The target is the ParB N-terminal domain-containing protein from Brevibacillus sp. HD3.3A, and the binder is a minibinder of 87 residues.

Target sequence: MTMTTYFDIKNYAGINPVEETKVQELVASMLENGWQGAPILYVEDTGLVTGSHRLEALKRLEKMYDNADEETQSRIDEILSAQIALDVTEIINSFCEENACSYDEIDFSSLRSIFEGTEVEQYAAELAEW

Starting binder sequence: GWTERERNIFTRLIVIAINIKAYLIDGGSEEQLEAIIEELIELIEENRDVFPGIDVEEVRRLLKEGDEGSREVMKEAMESVKEEANQ

The two are predicted to dock like this:
């Protein structure tokens, strides 16, 4: 299993602010319950779209890994094996492949279908009116 | 066709549009809006060859006007990428 490092995903200041107490709660919840909720969304070489608290929690889990006992290491491995991050470019490329279309055919009206099932679905649906 | 660079620029515009819509619907701080504006301006200036006719001072003004101004800017920007990709 290839582990993806999350240290390289930027969190743009001001767009997705992070509250310390929420991050601490998420770390504890992930260790107890595993990954919960939708995958975070990001763009390679740009940064985070959603999930700033979850991204920070993942970074803390990665940082604690080497000094954790074997039970905790196994738990973290399990968390990181879930589909916890989606590249937006890959979402769009998959949409184009499945619908036999090109980027030329994408406009705001396409976004509802592209982002169906993601955390940004409602905003994408509102953009369809643009 | 579309190069990897052009697809990346287009994807970043889609994400910026999503962030603008989230800001408009959920509300947010002036700092959040400024961060979105700065991301868009950076994208335009880094890729001036794709966006030769877009004035970043006008971009800032229009995004601060709300939904209609933002729609105008983002529609123009997406069309510019499509024009470049079809050259």
């Amino acid at each position: 299993m290839t582990m993806t490092t999350y240290f390289d995903i930027k969190n743009y200041a001001g767009i997705n602010p992070v509250e310390e107490t929420k991050v601490q709660e998420l770390v504890a919840s992930m260790l107890e319950n595993g990954w919960q909720g939708a995958p975070i969304l990001y763009v390679e070489d740009t940064g985070l779209v959603t999930g700033s608290h979850r991204l920070e929690a993942l970074k803390r889990l990665e940082k604690m890994y080497d000094n954790a006992d074997e039970e905790t290491q196994s738990r973290i491995d399990e968390i990181l094996s879930a589909q916890i991050a989606l590249d937006v470019t890959e979402i769009i490329n998959s949409f184009c492949e499945e619908n036999a279309c090109s980027y030329d055919e994408i406009d705001f009206s396409s976004l509802r279908s592209i982002f169906e099932g993601t955390e940004v679905e409602q905003y994408a649906a509102e953009l369809a009116e643009w | 066709g579309w190069t990897e660079r052009e697809r990346n620029i287009f994807t970043r515009l889609i994400v910026i549009a999503i962030n603008i819509k989230a800001y408009l619907i959920d509300g947010g701080s002036e700092e959040q809006l400024e961060a979105i504006i700065e991301e868009l301006i950076e994208l335009i200036e880094e890729n001036r060859d794709v966006f030769p006719g877009i004035d970043v001072e006008e971009v800032r003004r229009l995004l601060k006007e709300g939904d209609e101004g933002s729609r105008e800017v983002m529609k123009e920007a997406m069309e510019s990428v499509k024009e470049e990709a079809n050259q």

Everything said here about structure and binding is inferred by computation; none of it has been observed in an experiment.

What happens when valine stands in place of Arg7, in helix 1 of the binder, so that a long charged side chain becomes a short greasy one?

Prediction: the substitution is expected to leave affinity about where it is, and the parent stays as it was. Arg7 lies against the target's Tyr103, and Val7 still does. A likely reason is that a tyrosine ring offers a nonpolar face that valine can use as well as the arginine chain does.

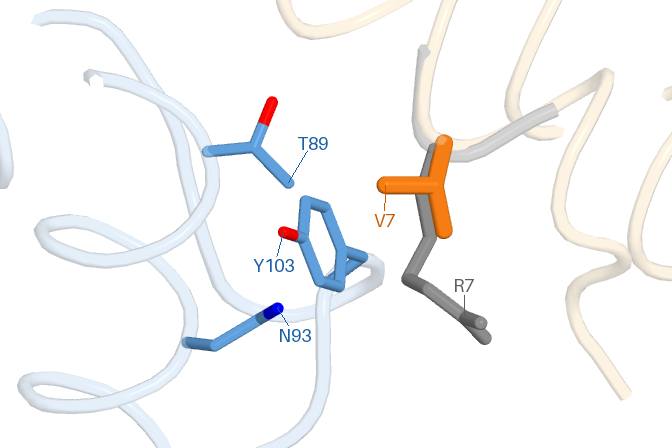
Arg7 (gray) and the valine that replaces it (orange), with the target's Thr89, Asn93 and Tyr103 in blue. Each close-up shows one of several predicted models, with close polar atoms joined by dashes; the text counts only contacts that most of the models share.

Now two changes at once: valine in place of Ile18 in helix 1, and lysine in place of Arg71 in helix 4. Does trimming one greasy side chain matter, and does it matter which positive charge sits at 71?

Prediction: little change in affinity is expected from the pair, so the parent is kept. Ile18 touches the target's Phe115, Val120 and Tyr123; Val18 gives up Phe115 but meets Leu127. Lys71 keeps both the contact with Trp130 and the hydrogen bond to that residue's backbone. Both new residues keep the character of the old ones, which probably explains the even result.

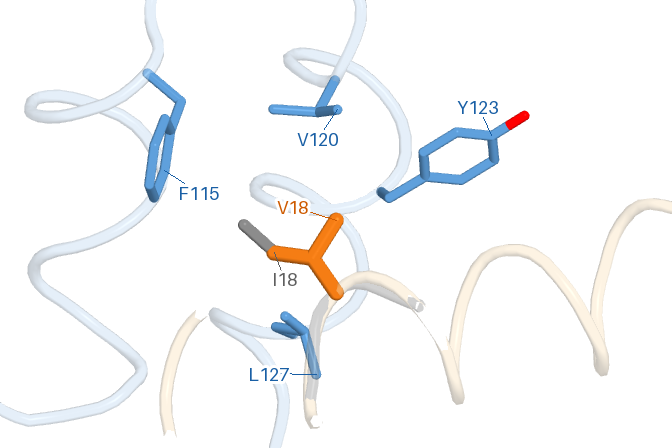
Valine in place of Ile18, near the target's Phe115, Val120, Tyr123 and Leu127.

Helix 2 of the binder comes next, with leucine in place of Gln32 and histidine in place of Ala35. What does this design gain or lose by having one residue greasier and the other larger?

Prediction: affinity is expected to hold roughly level, and the parent carries on. Yet the modelled contacts shift a good deal. Gln32 grazes the target's Gly14, Ile15 and Pro17, while Leu32 rests on the target's Gln36. Ala35 sits against Gly14 and Ile15, while His35 only skims Leu26. Elsewhere, the binder's Arg12 loses Thr46 and its Ile36 loses Ile15. The contacts alone do not explain why so much rearrangement comes out even.

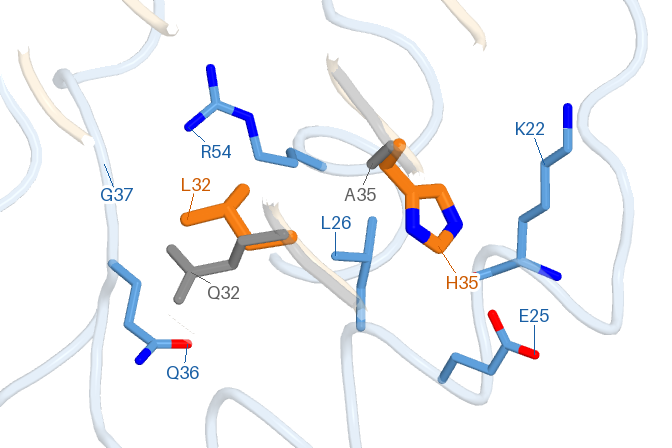
Leucine in place of Gln32 and histidine in place of Ala35, with the old binder laid onto the new pose and the target's Lys22, Glu25, Leu26, Gln36, Gly37 and Arg54 drawn.

Suppose arginine takes the place of Asp67, in helix 4, turning a negative charge into a positive one. How does the target respond?

Prediction: the reversal is expected to make no real difference to affinity, and the parent is unchanged. Asp67 makes a hydrogen bond to the target's Trp130. Arg67 loses it and makes only light contact with Glu129 and Trp130. The opposite charge of Glu129 may make up for part of the loss, though that is an inference.

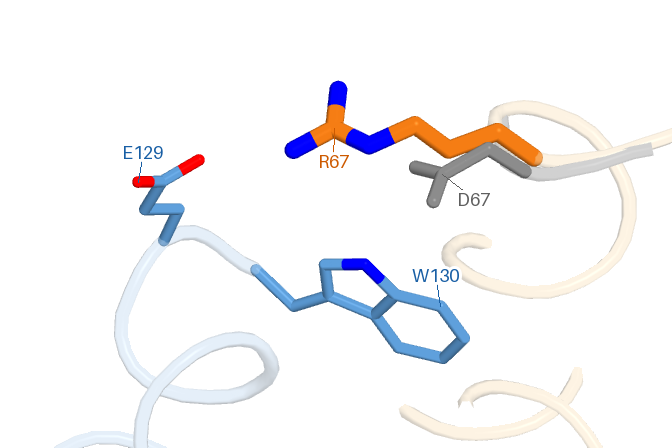
Arginine in place of Asp67, beside the target's Glu129 and Trp130.

Can a polar side chain replace a tiny one in helix 2 while an aromatic ring replaces a charge in helix 4? This design has asparagine in place of Ala35 and phenylalanine in place of Arg71.

Prediction: no clear shift in affinity is expected, so the parent remains in use. Ala35 touches the target's Gly14 and Ile15, and Asn35 keeps only Gly14. Arg71 holds Trp130 by contact and by a hydrogen bond to its backbone; Phe71 drops the bond but lies against both Phe108 and Trp130. Aromatic contact plausibly offsets the missing bond, although the pair cannot show how much each change contributes.

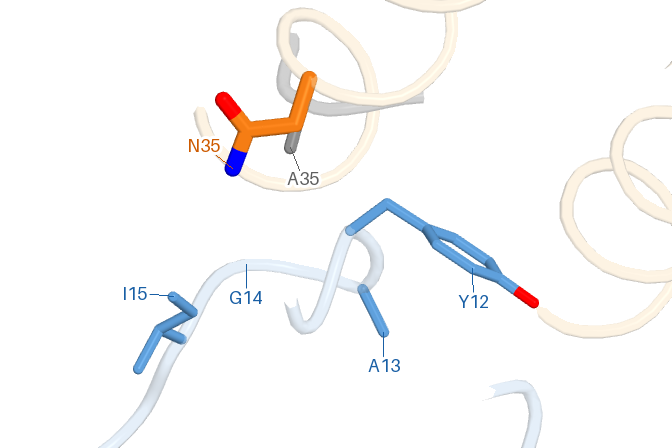
Asparagine in place of Ala35, with the target's Tyr12, Ala13, Gly14 and Ile15.

What if serine replaces Asp26, near the end of helix 1, leaving a small neutral side chain where there was a charged one?

Prediction: affinity is expected to stay much the same, and the parent does not change. Asp26 touches the target's Tyr123 and hydrogen-bonds to it, whereas Ser26 keeps no lasting contact with the target. The model seems to place little weight on this bond, perhaps because the binder's Lys21, Ala22 and Ile25 also touch Tyr123.

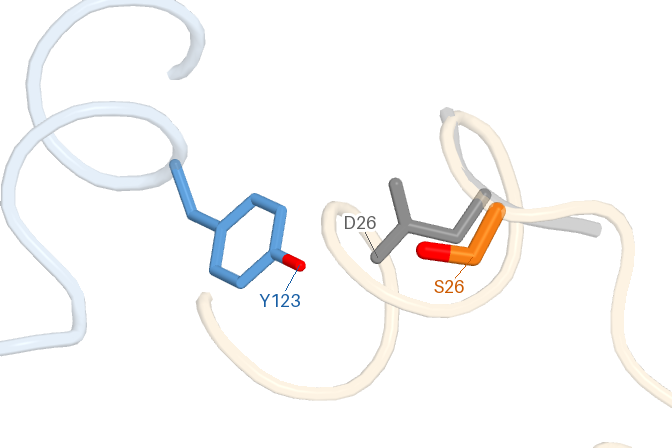
Serine in place of Asp26, near the target's Tyr123.

Position 7 returns, this time with isoleucine in place of Arg7, together with arginine in place of Asn86 in helix 4. Does a slightly larger greasy residue do anything new, and can a positive charge serve at 86?

Prediction: the two substitutions together are expected to be close to neutral for affinity, and the parent is retained. Ile7 stays against the target's Tyr103, just as Arg7 does. Asn86 has a hydrogen bond to the target's Asp104, and Arg86 has no steady contact at all. Opposite charges alone evidently do not secure a contact here in the model.

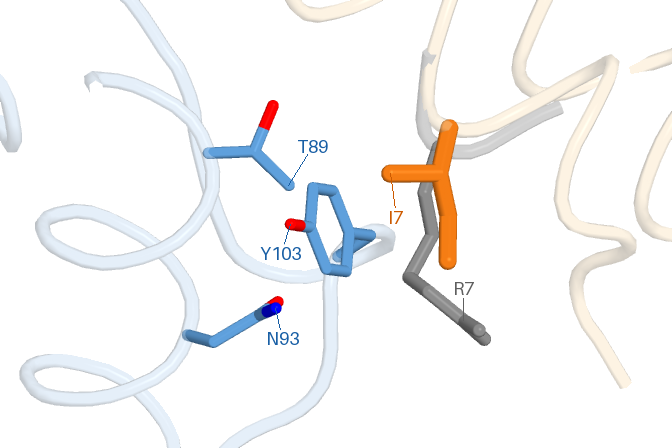
Isoleucine in place of Arg7, with the target's Thr89, Asn93 and Tyr103.

How much does the lysine at position 82, in helix 4, depend on its length and full charge? Here histidine takes the place of Lys82.

Prediction: this design is expected to match the parent in affinity, and the parent stays. Lys82 hydrogen-bonds to the backbone of the target's Asp104 and Ile106 and also touches Asp104. His82 keeps the contact with Asp104 and the bond to the backbone of Ile106, but not the bond to the backbone of Asp104. The binder's Arg12 also loses its contact with Thr46. Histidine is still polar and able to hydrogen-bond, which may be enough.

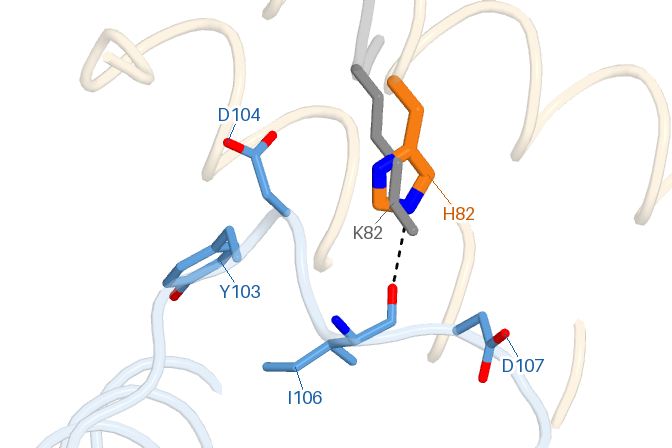
Histidine in place of Lys82, with the target's Tyr103, Asp104, Ile106 and Asp107.

Glutamate in place of Gln32, in helix 2, changes the charge and hardly alters the size. Does the target notice?

Prediction: affinity is expected to be about equal, so nothing is carried forward. Gln32 and Glu32 both make only slight contact with the target's Gly14, Ile15 and Pro17. With so little contact on either side of the change, a new charge probably has little to act on.

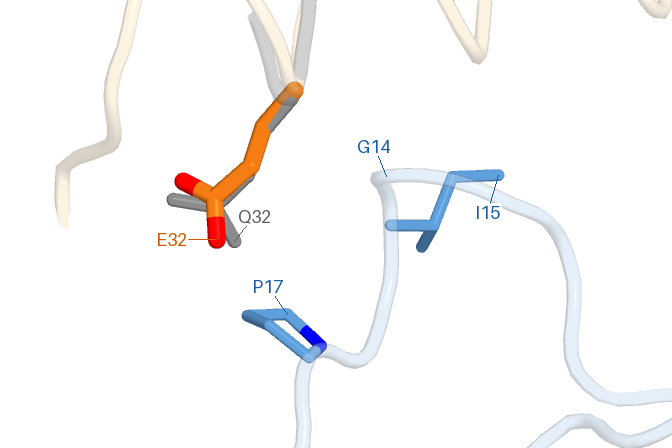
Glutamate in place of Gln32, near the target's Gly14, Ile15 and Pro17.

In the next design, serine takes the place of Ala17 in helix 1, and lysine again takes the place of Arg71 in helix 4. Is a small hydroxyl tolerated at 17?

Prediction: the pair is expected to have no marked effect on affinity, and the parent is kept. Ser17 touches the target's Phe108 and Leu127, as Ala17 does. Lys71 preserves both the contact with Trp130 and the hydrogen bond to its backbone, while the binder's Ile18 picks up Leu127. Serine is nearly as small as alanine, so it likely fits in the same space.

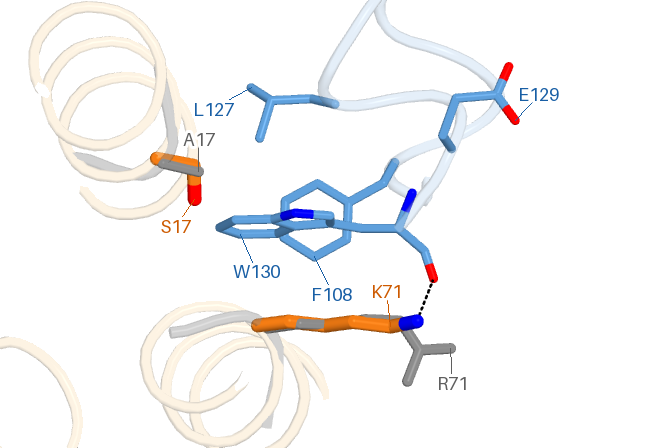
Serine in place of Ala17 and lysine in place of Arg71, with the target's Phe108, Leu127, Glu129 and Trp130.

Consider glutamine in place of Arg7, in helix 1, combined with aspartate in place of Glu39, in helix 2. One substitution removes a charge; the other keeps the charge on a shorter side chain. What follows?

Prediction: affinity is expected to be essentially unaltered, and the parent holds its place. Gln7 still lies against the target's Tyr103. Glu39 rests on Tyr12, while the shorter Asp39 makes only faint contact with Tyr12 and Ile15. Position 7 now keeps its one contact with a charged, a greasy and a neutral polar side chain, so the model appears undemanding there.

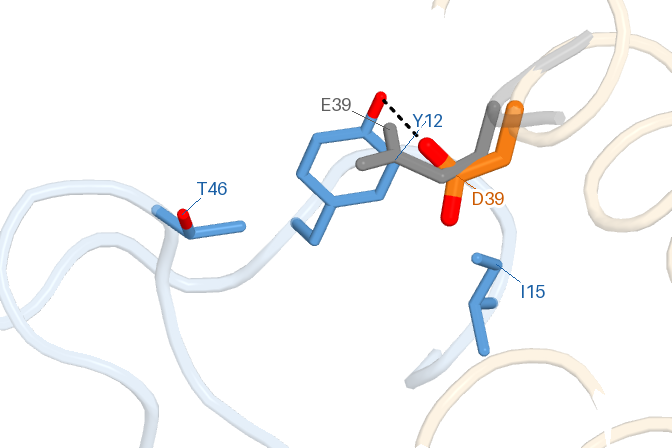
Aspartate in place of Glu39, with the target's Tyr12, Ile15 and Thr46.

Would more bulk help? This design has leucine in place of Ile18 in helix 1 and tryptophan in place of Met78 in helix 4.

Prediction: it is expected to perform about as the parent does in affinity, and the parent is not replaced. Leu18 keeps the target's Phe115, Val120 and Tyr123 and adds Ala124 and Leu127. Met78 touches only Phe108, whereas Trp78 reaches Ile106, Asp107, Phe108 and Leu111 and hydrogen-bonds to the backbone of Ile106. The added contacts do not explain the flat result; they show that wider contact need not mean a stronger predicted affinity.

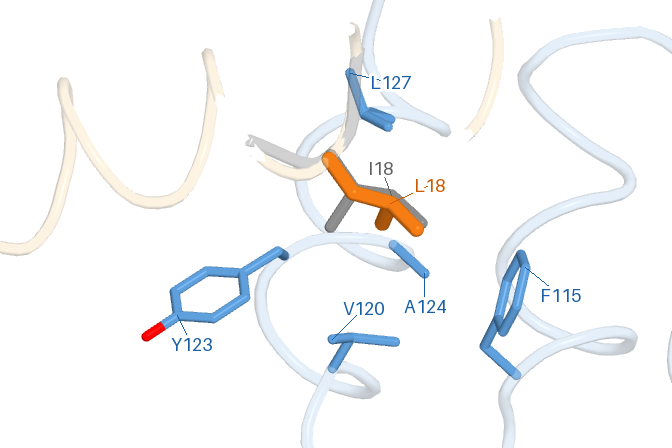
Leucine in place of Ile18, with the target's Phe115, Val120, Tyr123, Ala124 and Leu127.

Two helix 2 positions change together: tyrosine in place of Ile36 and threonine in place of Glu39. Can an aromatic ring and a small uncharged residue serve this side of the binder?

Prediction: no meaningful change in affinity is expected, and the parent continues. Tyr36 stays against the target's Ile15, as Ile36 does. Glu39 sits on Tyr12, but Thr39 has only a weak contact with Ile15. Away from these positions, the binder's Ile18 trades Tyr123 for Leu127. A tyrosine ring can still offer Ile15 a nonpolar surface, which may help to keep the balance.

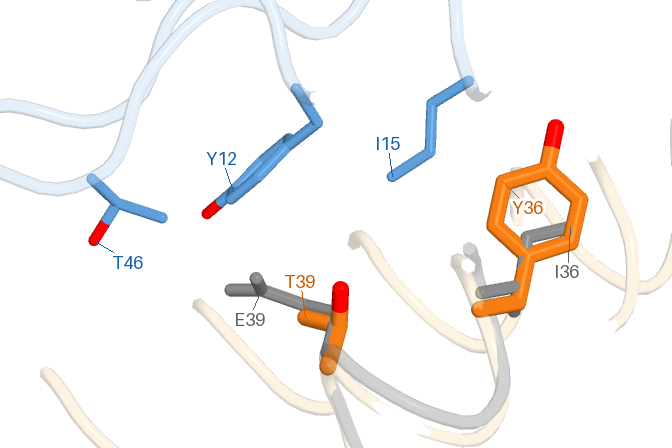
Tyrosine in place of Ile36 and threonine in place of Glu39, with the target's Tyr12, Ile15 and Thr46.

What does tyrosine do in place of Arg71, in helix 4, when it is the only substitution?

Prediction: it is expected to give roughly the same affinity, and the parent stays put. Arg71 touches the target's Trp130 and hydrogen-bonds to its backbone. Tyr71 loses that bond but lies against Phe108 as well as Trp130. Contact between aromatic rings is a reasonable substitute for the bond.

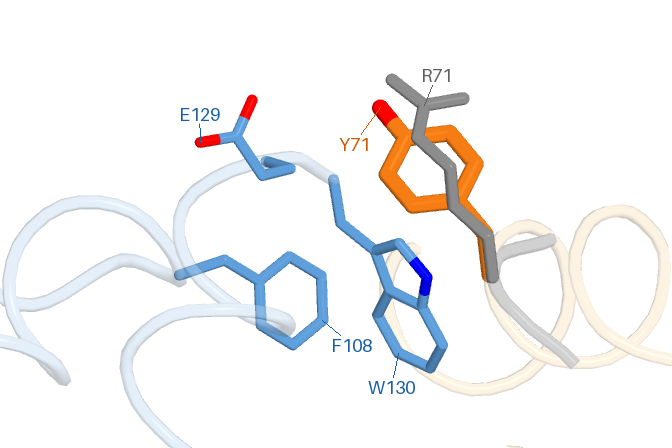
Tyrosine in place of Arg71, with the target's Phe108, Glu129 and Trp130.

Leucine in place of Met78, in helix 4, swaps one greasy side chain for another of similar size. Is the difference felt?

Prediction: affinity is expected to remain level, and the parent is unchanged. Met78 and Leu78 both rest on the target's Phe108. Either one can present a nonpolar surface to that ring, which probably accounts for the result.

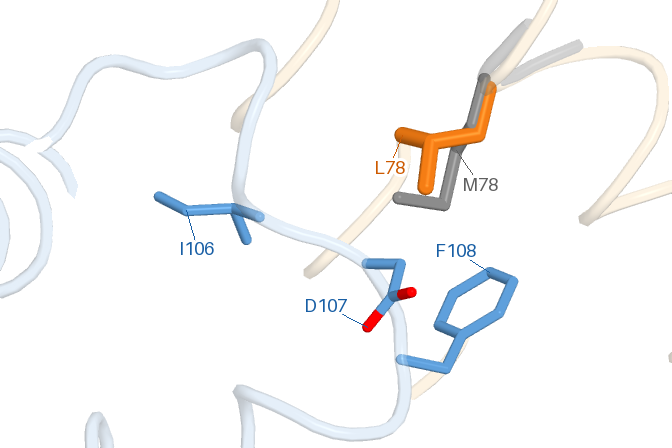
Leucine in place of Met78, near the target's Ile106, Asp107 and Phe108.

Phenylalanine has already appeared at position 71 with a partner. What happens when phenylalanine in place of Arg71 is tested alone?

Prediction: the single substitution is expected to be neutral for affinity, and the parent remains. Phe71 lies against the target's Phe108 and Trp130, while the hydrogen bond from Arg71 to the backbone of Trp130 is gone. Since Tyr71 behaves alike, the ring itself, rather than its hydroxyl, seems to be what stands in for the bond.

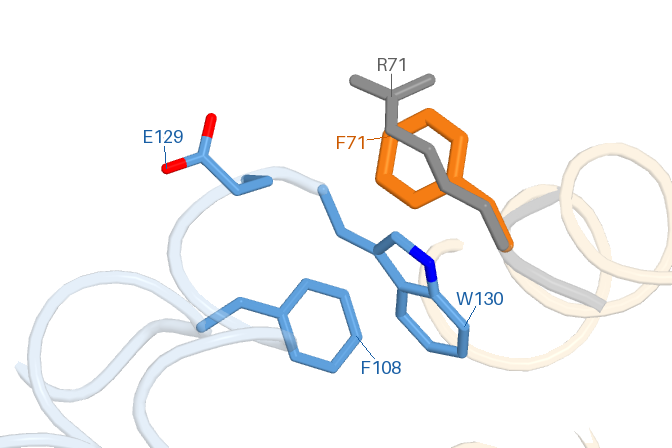
Phenylalanine in place of Arg71, with the target's Phe108, Glu129 and Trp130.

Next, two polar residues become greasy: isoleucine in place of Thr11 in helix 1, and leucine in place of Glu39 in helix 2. How does the target receive them?

Prediction: together they are expected to enhance affinity, and this design becomes the new parent. Thr11 touches the target's Val43, Val88 and Ile92; Ile11 keeps Val43 and Ile92, leaves Val88, and gains Thr89 and Tyr103. Glu39 rests on Tyr12 alone, while Leu39 rests on Tyr12 and Ile15. Nonpolar side chains plausibly suit these largely nonpolar surroundings better, but the pair does not reveal which substitution matters more.

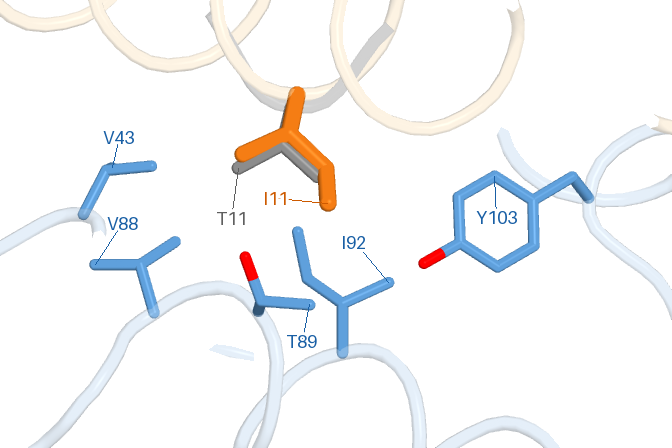
Isoleucine in place of Thr11, with the target's Val43, Val88, Thr89, Ile92 and Tyr103.

The parent now carries Ile11 and Leu39. On it, arginine takes the place of Ile14 in helix 1, and arginine also takes the place of Lys75 in helix 4. Can the interface accept a new charge at 14 and a different one at 75?

Prediction: this design is expected to reduce affinity, so neither substitution is carried forward. Ile14 sits against the target's Leu111 and Phe115. Arg14 keeps Leu111, loses Phe115, and gains Ile106 through contact and a hydrogen bond to its backbone. Arg75 keeps the hydrogen bond to the backbone of Trp130 but loses Phe108. The binder's Ala17 and Met74 also lose Phe108, and its Lys82 loses the bond to the backbone of Ile106. Placing a charge in a greasy spot is a likely cause, though the two substitutions are not separated.

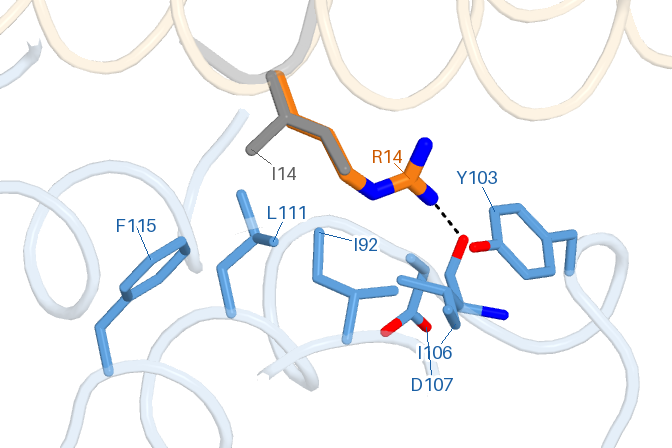
Arginine in place of Ile14, with the target's Ile92, Tyr103, Ile106, Asp107, Leu111 and Phe115.

Finally for helix 1, tryptophan takes the place of Asn19. Does a large aromatic side chain find a use where a small polar one sits?

Prediction: the substitution is expected to enhance affinity, and it joins Ile11 and Leu39 in the parent. Asn19 touches only the target's Ile15. Trp19 touches Tyr12, Ile15 and Val49 and hydrogen-bonds to the backbone of Val49. Its large, mostly nonpolar surface probably suits these neighbors, and because it is the only change, the predicted gain belongs to it.

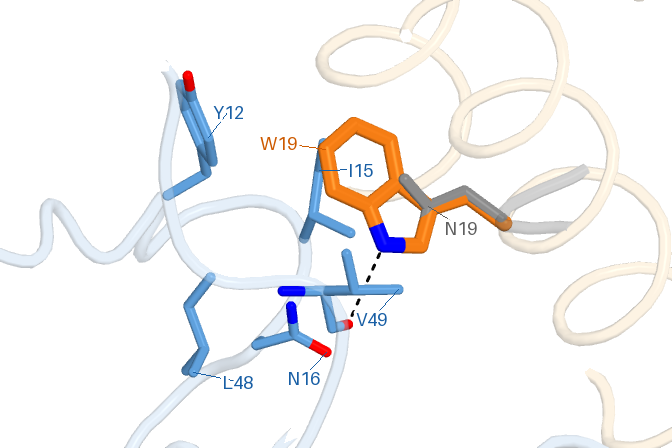
Tryptophan in place of Asn19, with the target's Tyr12, Ile15, Asn16, Leu48 and Val49.

The best design overall is therefore the one with Ile11, Trp19 and Leu39, and its affinity is predicted to be far better than that of the starting binder.

Final binder sequence: GWTERERNIFIRLIVIAIWIKAYLIDGGSEEQLEAIIELLIELIEENRDVFPGIDVEEVRRLLKEGDEGSREVMKEAMESVKEEANQ

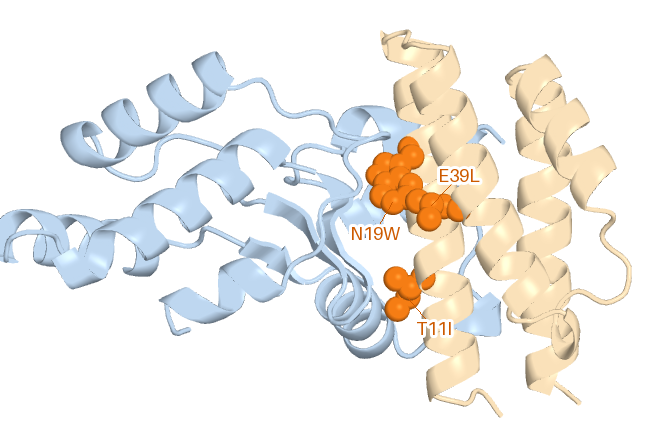
The whole final complex, with the target in pale blue, the binder in pale orange, and the side chains that differ from the start as orange spheres.

What, then, does this target want from a binder? The predictions favor a greasy face on helix 1. Position 11 meets Val43, Thr89, Ile92 and Tyr103, and isoleucine appears to suit it, although its gain arrives together with Leu39. Position 14 meets Leu111 and Phe115 and is best kept nonpolar; arginine there is part of the one design expected to lose affinity, with the change at 75 sharing the doubt. Position 18 accepts isoleucine, valine or leucine, and position 17 accepts alanine or serine.

The clearest single lesson is at position 19, where a large aromatic residue can cover Tyr12, Ile15 and Val49. Nearby on helix 2, position 39 seems to prefer leucine over the aspartate and threonine that bring no gain, but each of these was tried with a partner.

Helix 4 is more forgiving. Position 71 can hold Trp130 with a positive charge or an aromatic ring, and position 78 needs only a nonpolar side chain against Phe108. Position 82 works with lysine or histidine, both of which can hydrogen-bond to the backbone of Ile106. Positions 7, 26, 32 and 67 tolerate quite different side chains, so they are poor places to look for large gains.

The predictions advise against putting charge into the greasy patch around Leu111 and Phe115, and against treating extra contacts as proof of improvement. They favor filling nonpolar pockets with side chains of matching character, while leaving alone the contacts that already serve.